# Mutations in a nanobody directed at UPF0102 protein A3E39_00830

This site on the bacterial UPF0102 protein A3E39_00830 sets hydrophobic side chains from a helix and a strand among aspartates and glutamates. A binder must therefore cover nonpolar surface while accommodating carboxylates that are costly to remove from water.

Target sequence: MTQERRDLGARGEDLAADFFVKRGFRVIAKNWRCRAGEIDLVVLKGVDLRVIEVKTRKSLGAGYPEEAVTNRKLDHMEAVIVDFLEHHPGLPEDVHFDVLAIVIAPTGVPSFRYIPDIE

Starting nanobody sequence: QVQLQESGGGLVMTGGSLRLSCAVSGRGSYPRTVAWFRQAPGKEREFVSGMRGSSDSTYSADSVKDRFTISRDKTKNTVYLQMNSLKPEDTAVYYCAARKHFFLNLKLSPSQMDYWGQGTQVTVSS

The predicted pose of the binder on its target:
């Protein structure tokens, strides 16, 4: 993994956090990690709790990274959110899993595609 | 959408065993939560046992927790209920049910389920 890819991922996660804050969500975790794995972003608005998989790439052609999240990845995200909720009592027990796809143009301008409820 | 089909019900003597099966089919991903419910004549549908998709975590109602086991075969996309040490009070129609979305608590209510099978009769005789 190159430094350039790490920098792109980190920028993507910051852009994702801002995206949800502008939509009225509060960011309650970024890059949460436990022995079961990691999740990119957890956001909350009222009782609407969402786990966001953030996918970022540079625009080198035909648009958004619309990679489906595999059942294996969903299983890992689920295991991590169980651990997260155990460490954060009082949060909603009904959780949605979403994807935010981000394409960063050569100019540095980001574009977003939000895919809610991927499960 | 998701379709659920139960099988394996029947007549069994007190103390006997049965294994119920629930075939899961339809378009989309694997349901994140699956559960068994039952309904005896004249009673409301009640929770029996539930299971999470990712970790094989399970929870069973107190009345059955030492006798019934929910499990899953992901390769066959099938959910099971192994019923041991059966009693006449276990007589009911048993239903497989599923939630599309994650829910932390595996003690579930009928109103929390999105998909239902048609049910399979279990009759336990003396």
């Amino acid at each position: 993994m190159t430094q350039e890819r790490r920098d792109l991922g980190a920028r993507g996660e910051d852009l994702a956090a801002d995206f949800f804050v502008k939509r009225g969500f509060r960011v309650i975790a970024k890059n949460w990690r436990c022995r079961a794995g990691e999740i990119d972003l957890v956001v909350l608005k009222g009782v609407d709790l969402r786990v966001i998989e953030v996918k970022t790439r540079k625009s080198l052609g035909a648009g958004y990274p619309e990679e489906a999240v595999t059942n294996r990845k969903l299983d890992h995200m689920e295991a991590v959110i169980v651990d997260f909720l155990e460490h954060h009592p009082g949060l909603p027990e009904d959780v949605h899993f979403d994807v935010l796809a981000i394409v960063i143009a050569p100019t540095g301008v980001p574009s977003f595609r939000y895919i809610p409820d991927i499960e | 959408q998701v379709q659920l089909q139960e099988s394996g019900g029947g007549l069994v003597m007190t103390g006997g065993s049965l294994r119920l099966s629930c075939a899961v089919s339809g378009r989309g991903s694997y349901p994140r939560t699956v559960a068994w419910f039952r309904q005896a004549p004249g009673k409301e549908r009640e929770f029996v046992s539930g299971m999470r998709g990712s970790s094989d975590s399970t929870y069973s109602a107190d009345s059955v927790k030492d006798r019934f086991t929910i499990s899953r075969d992901k390769t066959k996309n099938t959910v099971y209920l192994q019923m041991n040490s059966l009693k006449p009070e276990d007589t009911a129609v048993y239903y497989c049910a599923a939630r599309k979305h994650f829910f932390l608590n595996l003690k579930l209510s009928p109103s929390q389920m999105d998909y239902w099978g048609q049910g399979t009769q279990v009759t336990v005789s003396s």

All structures and effects on binding are computed from modelled interfaces, not measured. Numbering is sequential along each chain rather than by an antibody scheme.

Initially, the binder's CDR3 places Phe102 and Leu104 on the hydrophobic patch, while Arg32 of CDR1 and Arg52 and Ser54 of CDR2 meet the helix around target Glu78. Each trial mutates the reference, meaning the best design so far.

## 1. F103Q

Carrying F103Q, the binder is predicted to attach about as firmly as before. In CDR3, Phe103 rests against target Glu93 and Asp94. Glutamine keeps the Glu93 contact and hydrogen-bonds to Asp94, which may offset the missing ring, although binder Asn105 loses its backbone hydrogen bond to Glu93. The mutation is not kept.

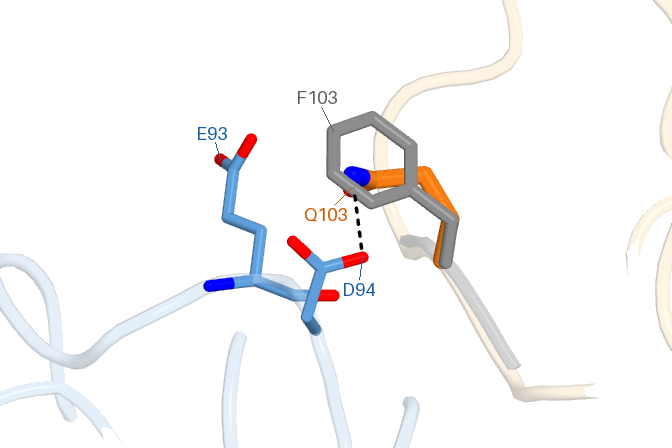
F103Q, with the old side chain in gray, the new one in orange, and target Glu93 and Asp94 in blue. Dashes in these pictures mark polar contacts in a single prediction; the text goes by what most predictions agree on, which may be fewer bonds.

## 2. R52Q

If we introduce R52Q, we expect looser binding. Arg52 in CDR2 lies against target Glu78 and Val82, whereas the shorter, neutral glutamine only grazes Glu78. Binder Phe102 also loses contact with target Ile81, so poorer coverage of the helix is a plausible cause.

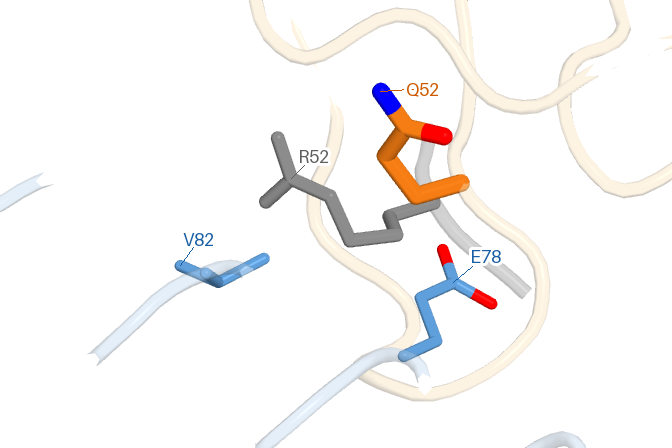
R52Q beside target Glu78 and Val82.

## 3. F102Y

Of the reference and the F102Y variant, the better predicted binder is the reference, by far. Phe102 nestles among target Glu78, Ile81, Val82, Val95 and Phe97. Tyrosine hydrogen-bonds to Glu78 but gives up Ile81 and Val82, suggesting that its hydroxyl fits this largely nonpolar patch poorly. Binder His101 and Asn105 also lose hydrogen bonds, and a new salt bridge from binder Arg52 to Glu78 does not compensate.

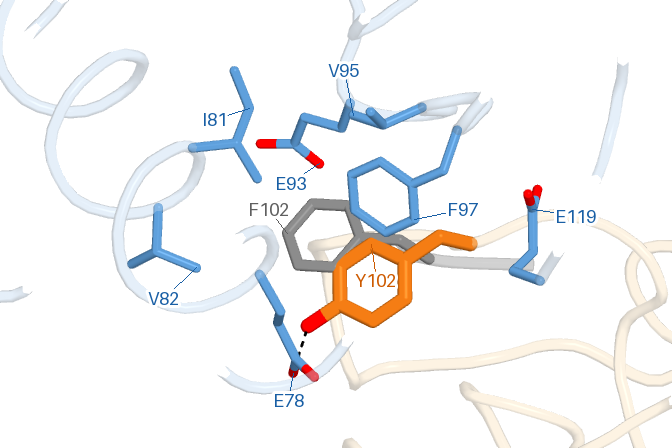
F102Y among target residues including Glu78, Ile81, Val82, Val95 and Phe97.

## 4. R32V

The predicted affinity conferred by R32V trails that of the reference. Arg32 in CDR1 forms salt bridges with target Asp75 and Glu78 and touches Leu74 and Glu119. Valine, short and uncharged, holds no lasting contact, which probably explains the decline.

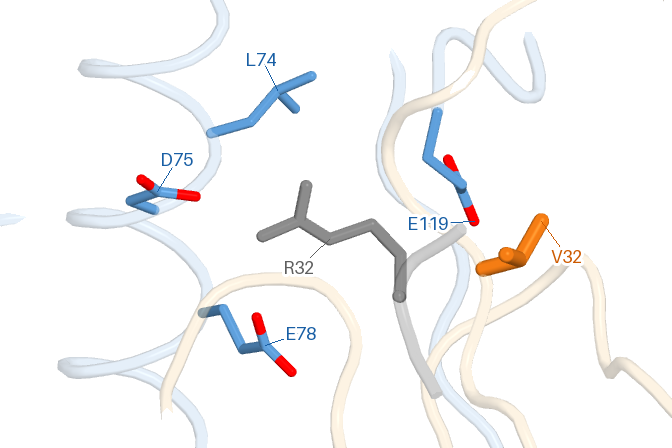
R32V with target Leu74, Asp75, Glu78 and Glu119.

## 5. F102R

With F102R, the binder is expected to attach far less firmly. The variant cannot be placed reliably on the target, so its contacts are uncertain. Despite the surrounding acids, a charged group presumably suits the hydrophobic seat of Phe102 badly.

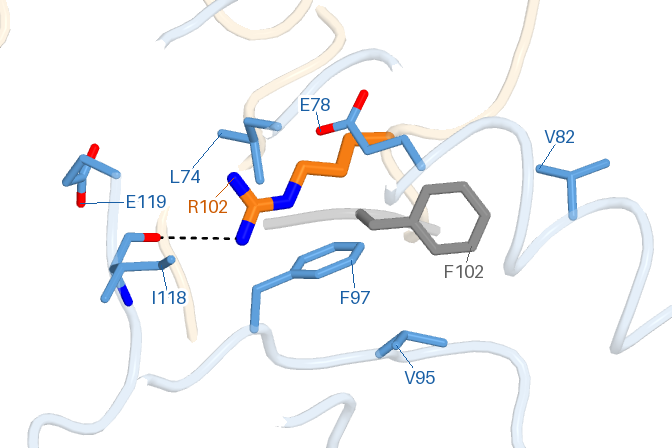
F102R with target residues including Glu78, Val82, Val95 and Phe97.

## 6. H101R

Introducing H101R gives tighter predicted binding. His101 in CDR3 touches target His96 and Asp117 and hydrogen-bonds to Glu119. Arginine lies along His96 and Glu119 and forms a salt bridge with Asp117, so its reach and positive charge appear to suit this acidic edge.

Elsewhere, binder Tyr30 gains a backbone hydrogen bond to target Asn71, and binder Arg52 a salt bridge to Glu78. Binder Phe102 reaches target Leu85 but loses its backbone hydrogen bond with Val95. The variant becomes the reference.

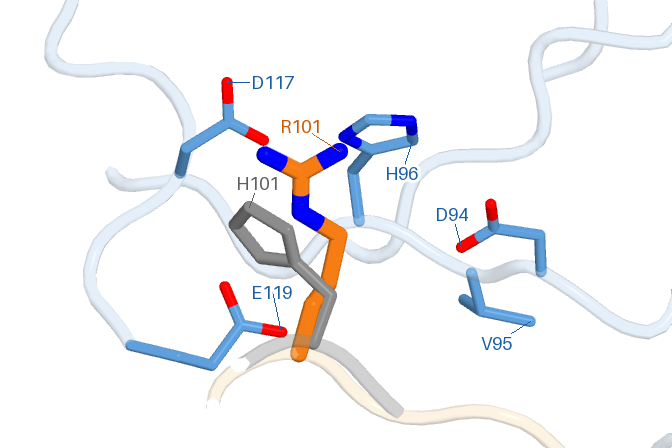
H101R beside target Asp94, Val95, His96, Asp117 and Glu119.

## 7. Y30I

Between the reference and the Y30I variant, the prediction favors the reference. With isoleucine, this CDR1 position loses its backbone hydrogen bond to target Asn71 and makes no persistent contact. The β-branched side chain may shift the loop, and the salt bridge from binder Arg52 to target Glu78 also disappears.

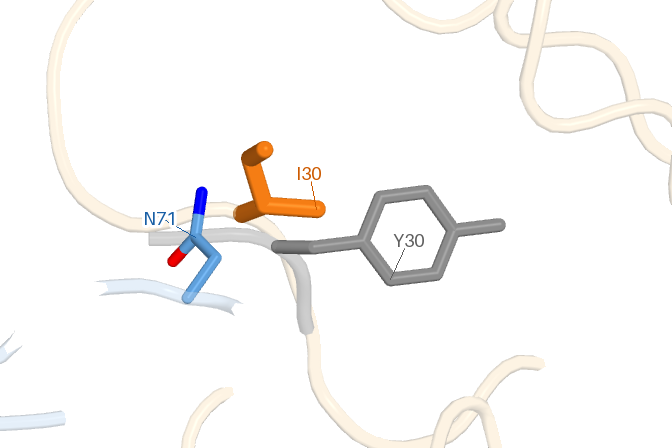
Y30I near target Asn71.

## 8. F103I

The computed affinity with F103I falls below that of the reference. Phenylalanine spans target Glu93 and Asp94, but isoleucine touches only Glu93, perhaps because it is shorter and branched. Binder Tyr30, Arg52 and Asn105 also lose polar contacts, although Phe102 regains its backbone bond with target Val95.

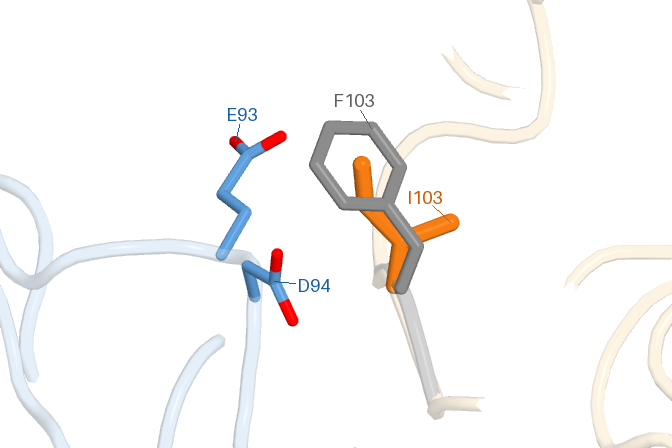
F103I beside target Glu93 and Asp94.

## 9. F102L

Carrying F102L, the binder is predicted to hold less firmly. Leucine retains target Glu78, Val95 and Phe97 and restores the backbone bond with Val95, but no longer reaches Ile81, Val82 or Leu85 on the helix. Hydrophobicity alone seems insufficient without the ring's size and shape.

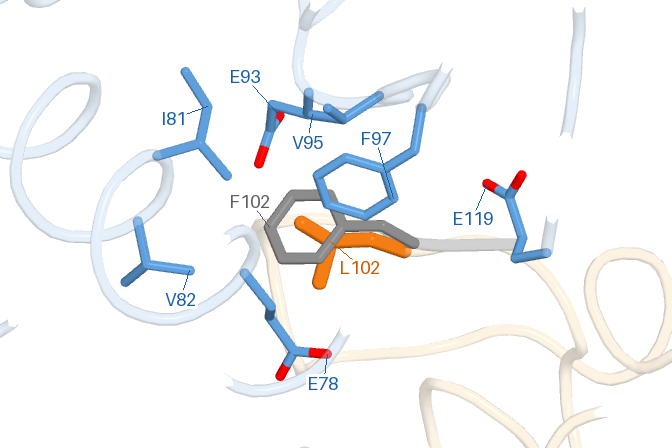
F102L among target residues including Glu78, Ile81, Val82, Val95 and Phe97.

## 10. G28L

If we introduce G28L, the modelled binding loosens. Gly28 in CDR1 only brushes target Asn71, and leucine finds no stable partner. Binder Tyr30 exchanges its hydrogen bond to Asn71 for simple packing, while Arg52 loses its salt bridge and Ser54 its packing with target Glu78. The loop may depend on glycine's backbone freedom.

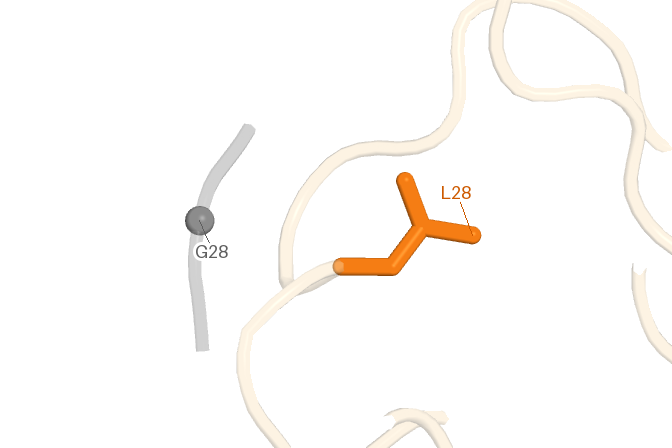
G28L, with the old binder laid onto the new pose and no target residue close enough to draw.

## 11. R32D

Of the reference and the R32D variant, the reference is predicted to bind far better. No dependable arrangement emerges for the variant. Arg32 pairs with target Asp75 and Glu78, so aspartate probably replaces attraction with repulsion.

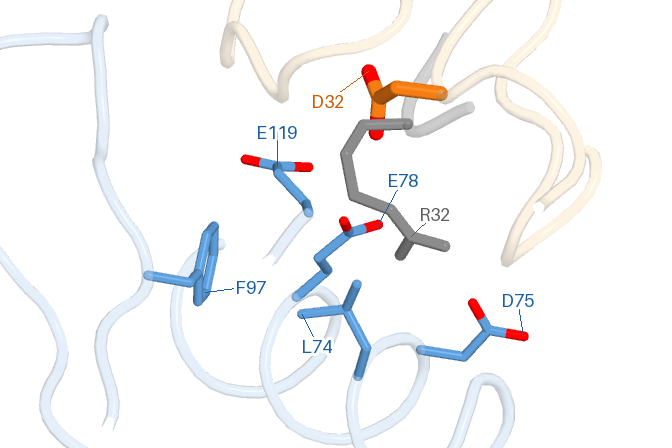
R32D with target Leu74, Asp75, Glu78, Phe97 and Glu119.

## 12. F103L

The affinity expected from F103L trails that of the reference. Leucine keeps contact with target Asp94 but not Glu93, which also loses its hydrogen bond with binder Asn105. Like isoleucine, it seems to cover too little of this loop, and a new contact between binder Ser29 and target Glu119 does not make up the difference.

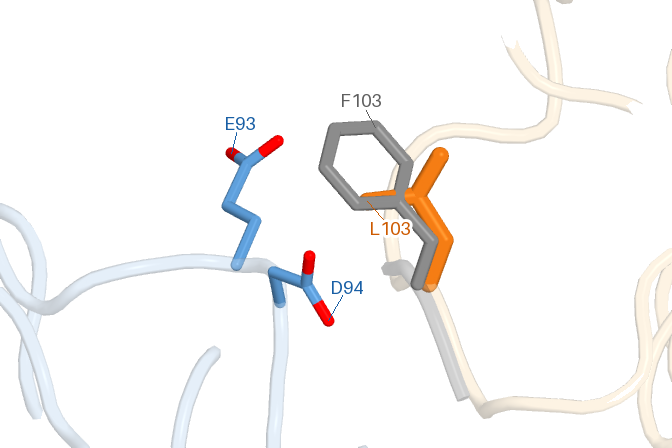
F103L beside target Glu93 and Asp94.

## 13. G53L

Carrying G53L, the binder is predicted to attach more firmly. Gly53 in CDR2 scarcely meets target Asp75 and Glu78, and leucine makes no sustained contact, so direct packing does not explain the gain.

The effect may be indirect. Binder Arg32 adds a salt bridge to target Glu119, and binder Arg101 gains hydrogen bonds to His96 and the Val95 backbone. In exchange, binder Tyr30 loses its bond to target Asn71, and Arg52 leaves Glu78. This variant, which retains H101R, becomes the reference.

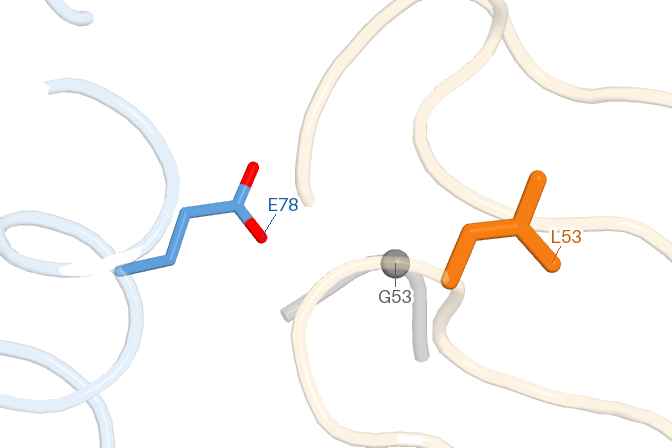
G53L near target Glu78.

## 14. F102L

Introducing F102L into the new reference gives much looser predicted binding. Leucine keeps target Val82 this time but again misses Ile81, and the position's backbone hydrogen bond goes to Val95 instead of Glu119. Neighboring binder Arg101 loses both new hydrogen bonds, which may explain the larger penalty, even though Arg52 returns to target Glu78.

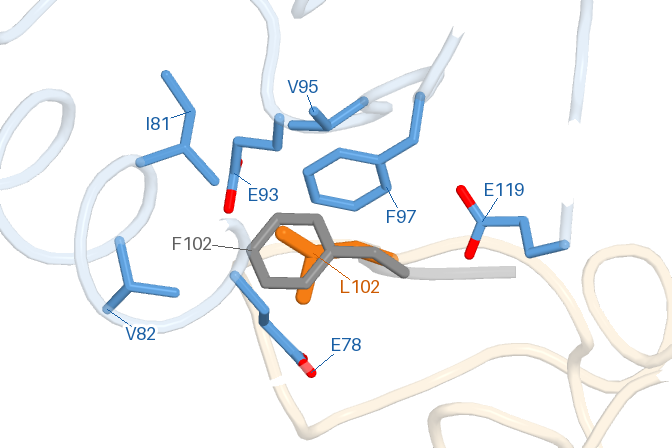
F102L with target residues including Ile81, Val82, Val95, Phe97 and Glu119.

## 15. F103H

Between the reference and the F103H variant, the better predicted binder is the reference. Histidine touches target Glu93 and replaces packing on Asp94 with a hydrogen bond, as glutamine did without penalty in the starting design. The difference may lie with binder Arg101, which here loses a salt bridge to Asp94 and its bond to the Val95 backbone.

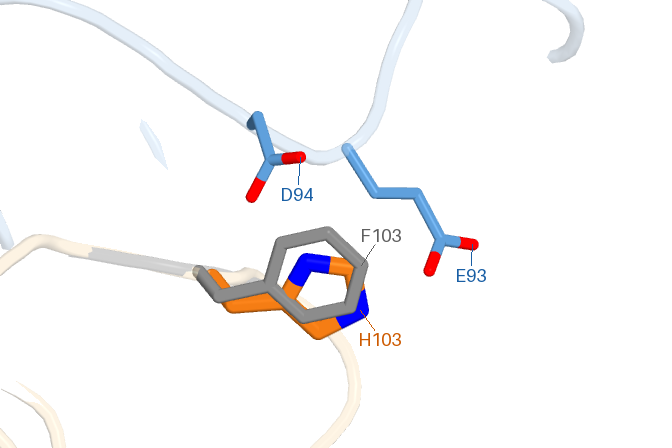
F103H beside target Glu93 and Asp94.

## 16. S29G

The predicted affinity conferred by S29G roughly equals that of the reference. Neither serine nor glycine at this CDR1 position stays in contact with the target, consistent with the neutral result. The mutation is not kept.

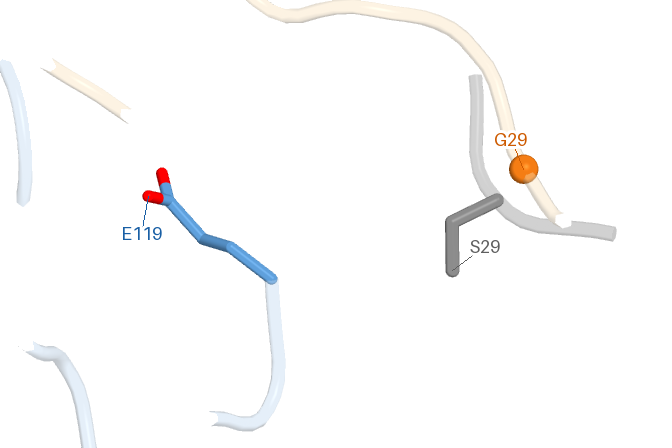
S29G with target Glu119.

## The resulting design and what the target favors

The best design carries H101R and G53L. Its modelled interface is confident, and it is predicted to bind far better than the starting nanobody.

Final sequence: QVQLQESGGGLVMTGGSLRLSCAVSGRGSYPRTVAWFRQAPGKEREFVSGMRLSSDSTYSADSVKDRFTISRDKTKNTVYLQMNSLKPEDTAVYYCAARKRFFLNLKLSPSQMDYWGQGTQVTVSS

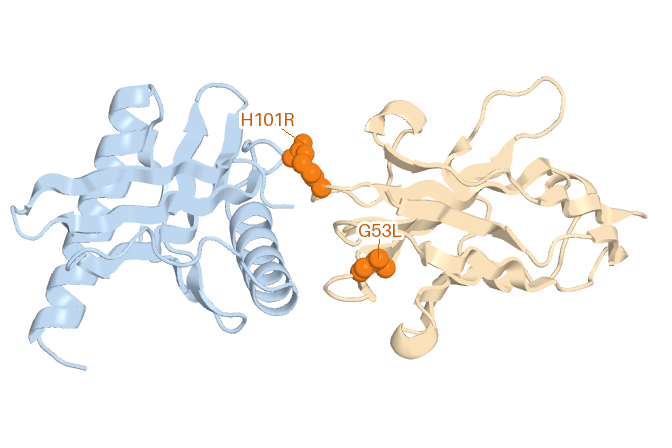
The final complex, with the target in pale blue, the binder in pale orange, and the side chains changed by G53L and H101R as orange spheres.

The predictions favor a hydrophobic center bordered by positive charge. Binder Phe102 covers target Ile81, Val82, Val95 and Phe97, supported by binder Leu104, which is never varied. Around them, binder Arg32 pairs with target Asp75, Glu78 and Glu119, and binder Arg99 and Arg101 with Asp94. Phenylalanine is unsurpassed at binder position 103, although glutamine matches it in the starting design, and leucine at 53 appears to help indirectly.

The predictions argue against smaller, hydroxyl-bearing or charged replacements for Phe102, valine or especially aspartate at 32, and isoleucine, leucine or histidine at 103. They also favor keeping Gly28, Tyr30 and Arg52 over the replacements tried, so a binder residue with little direct contact is not necessarily free to change.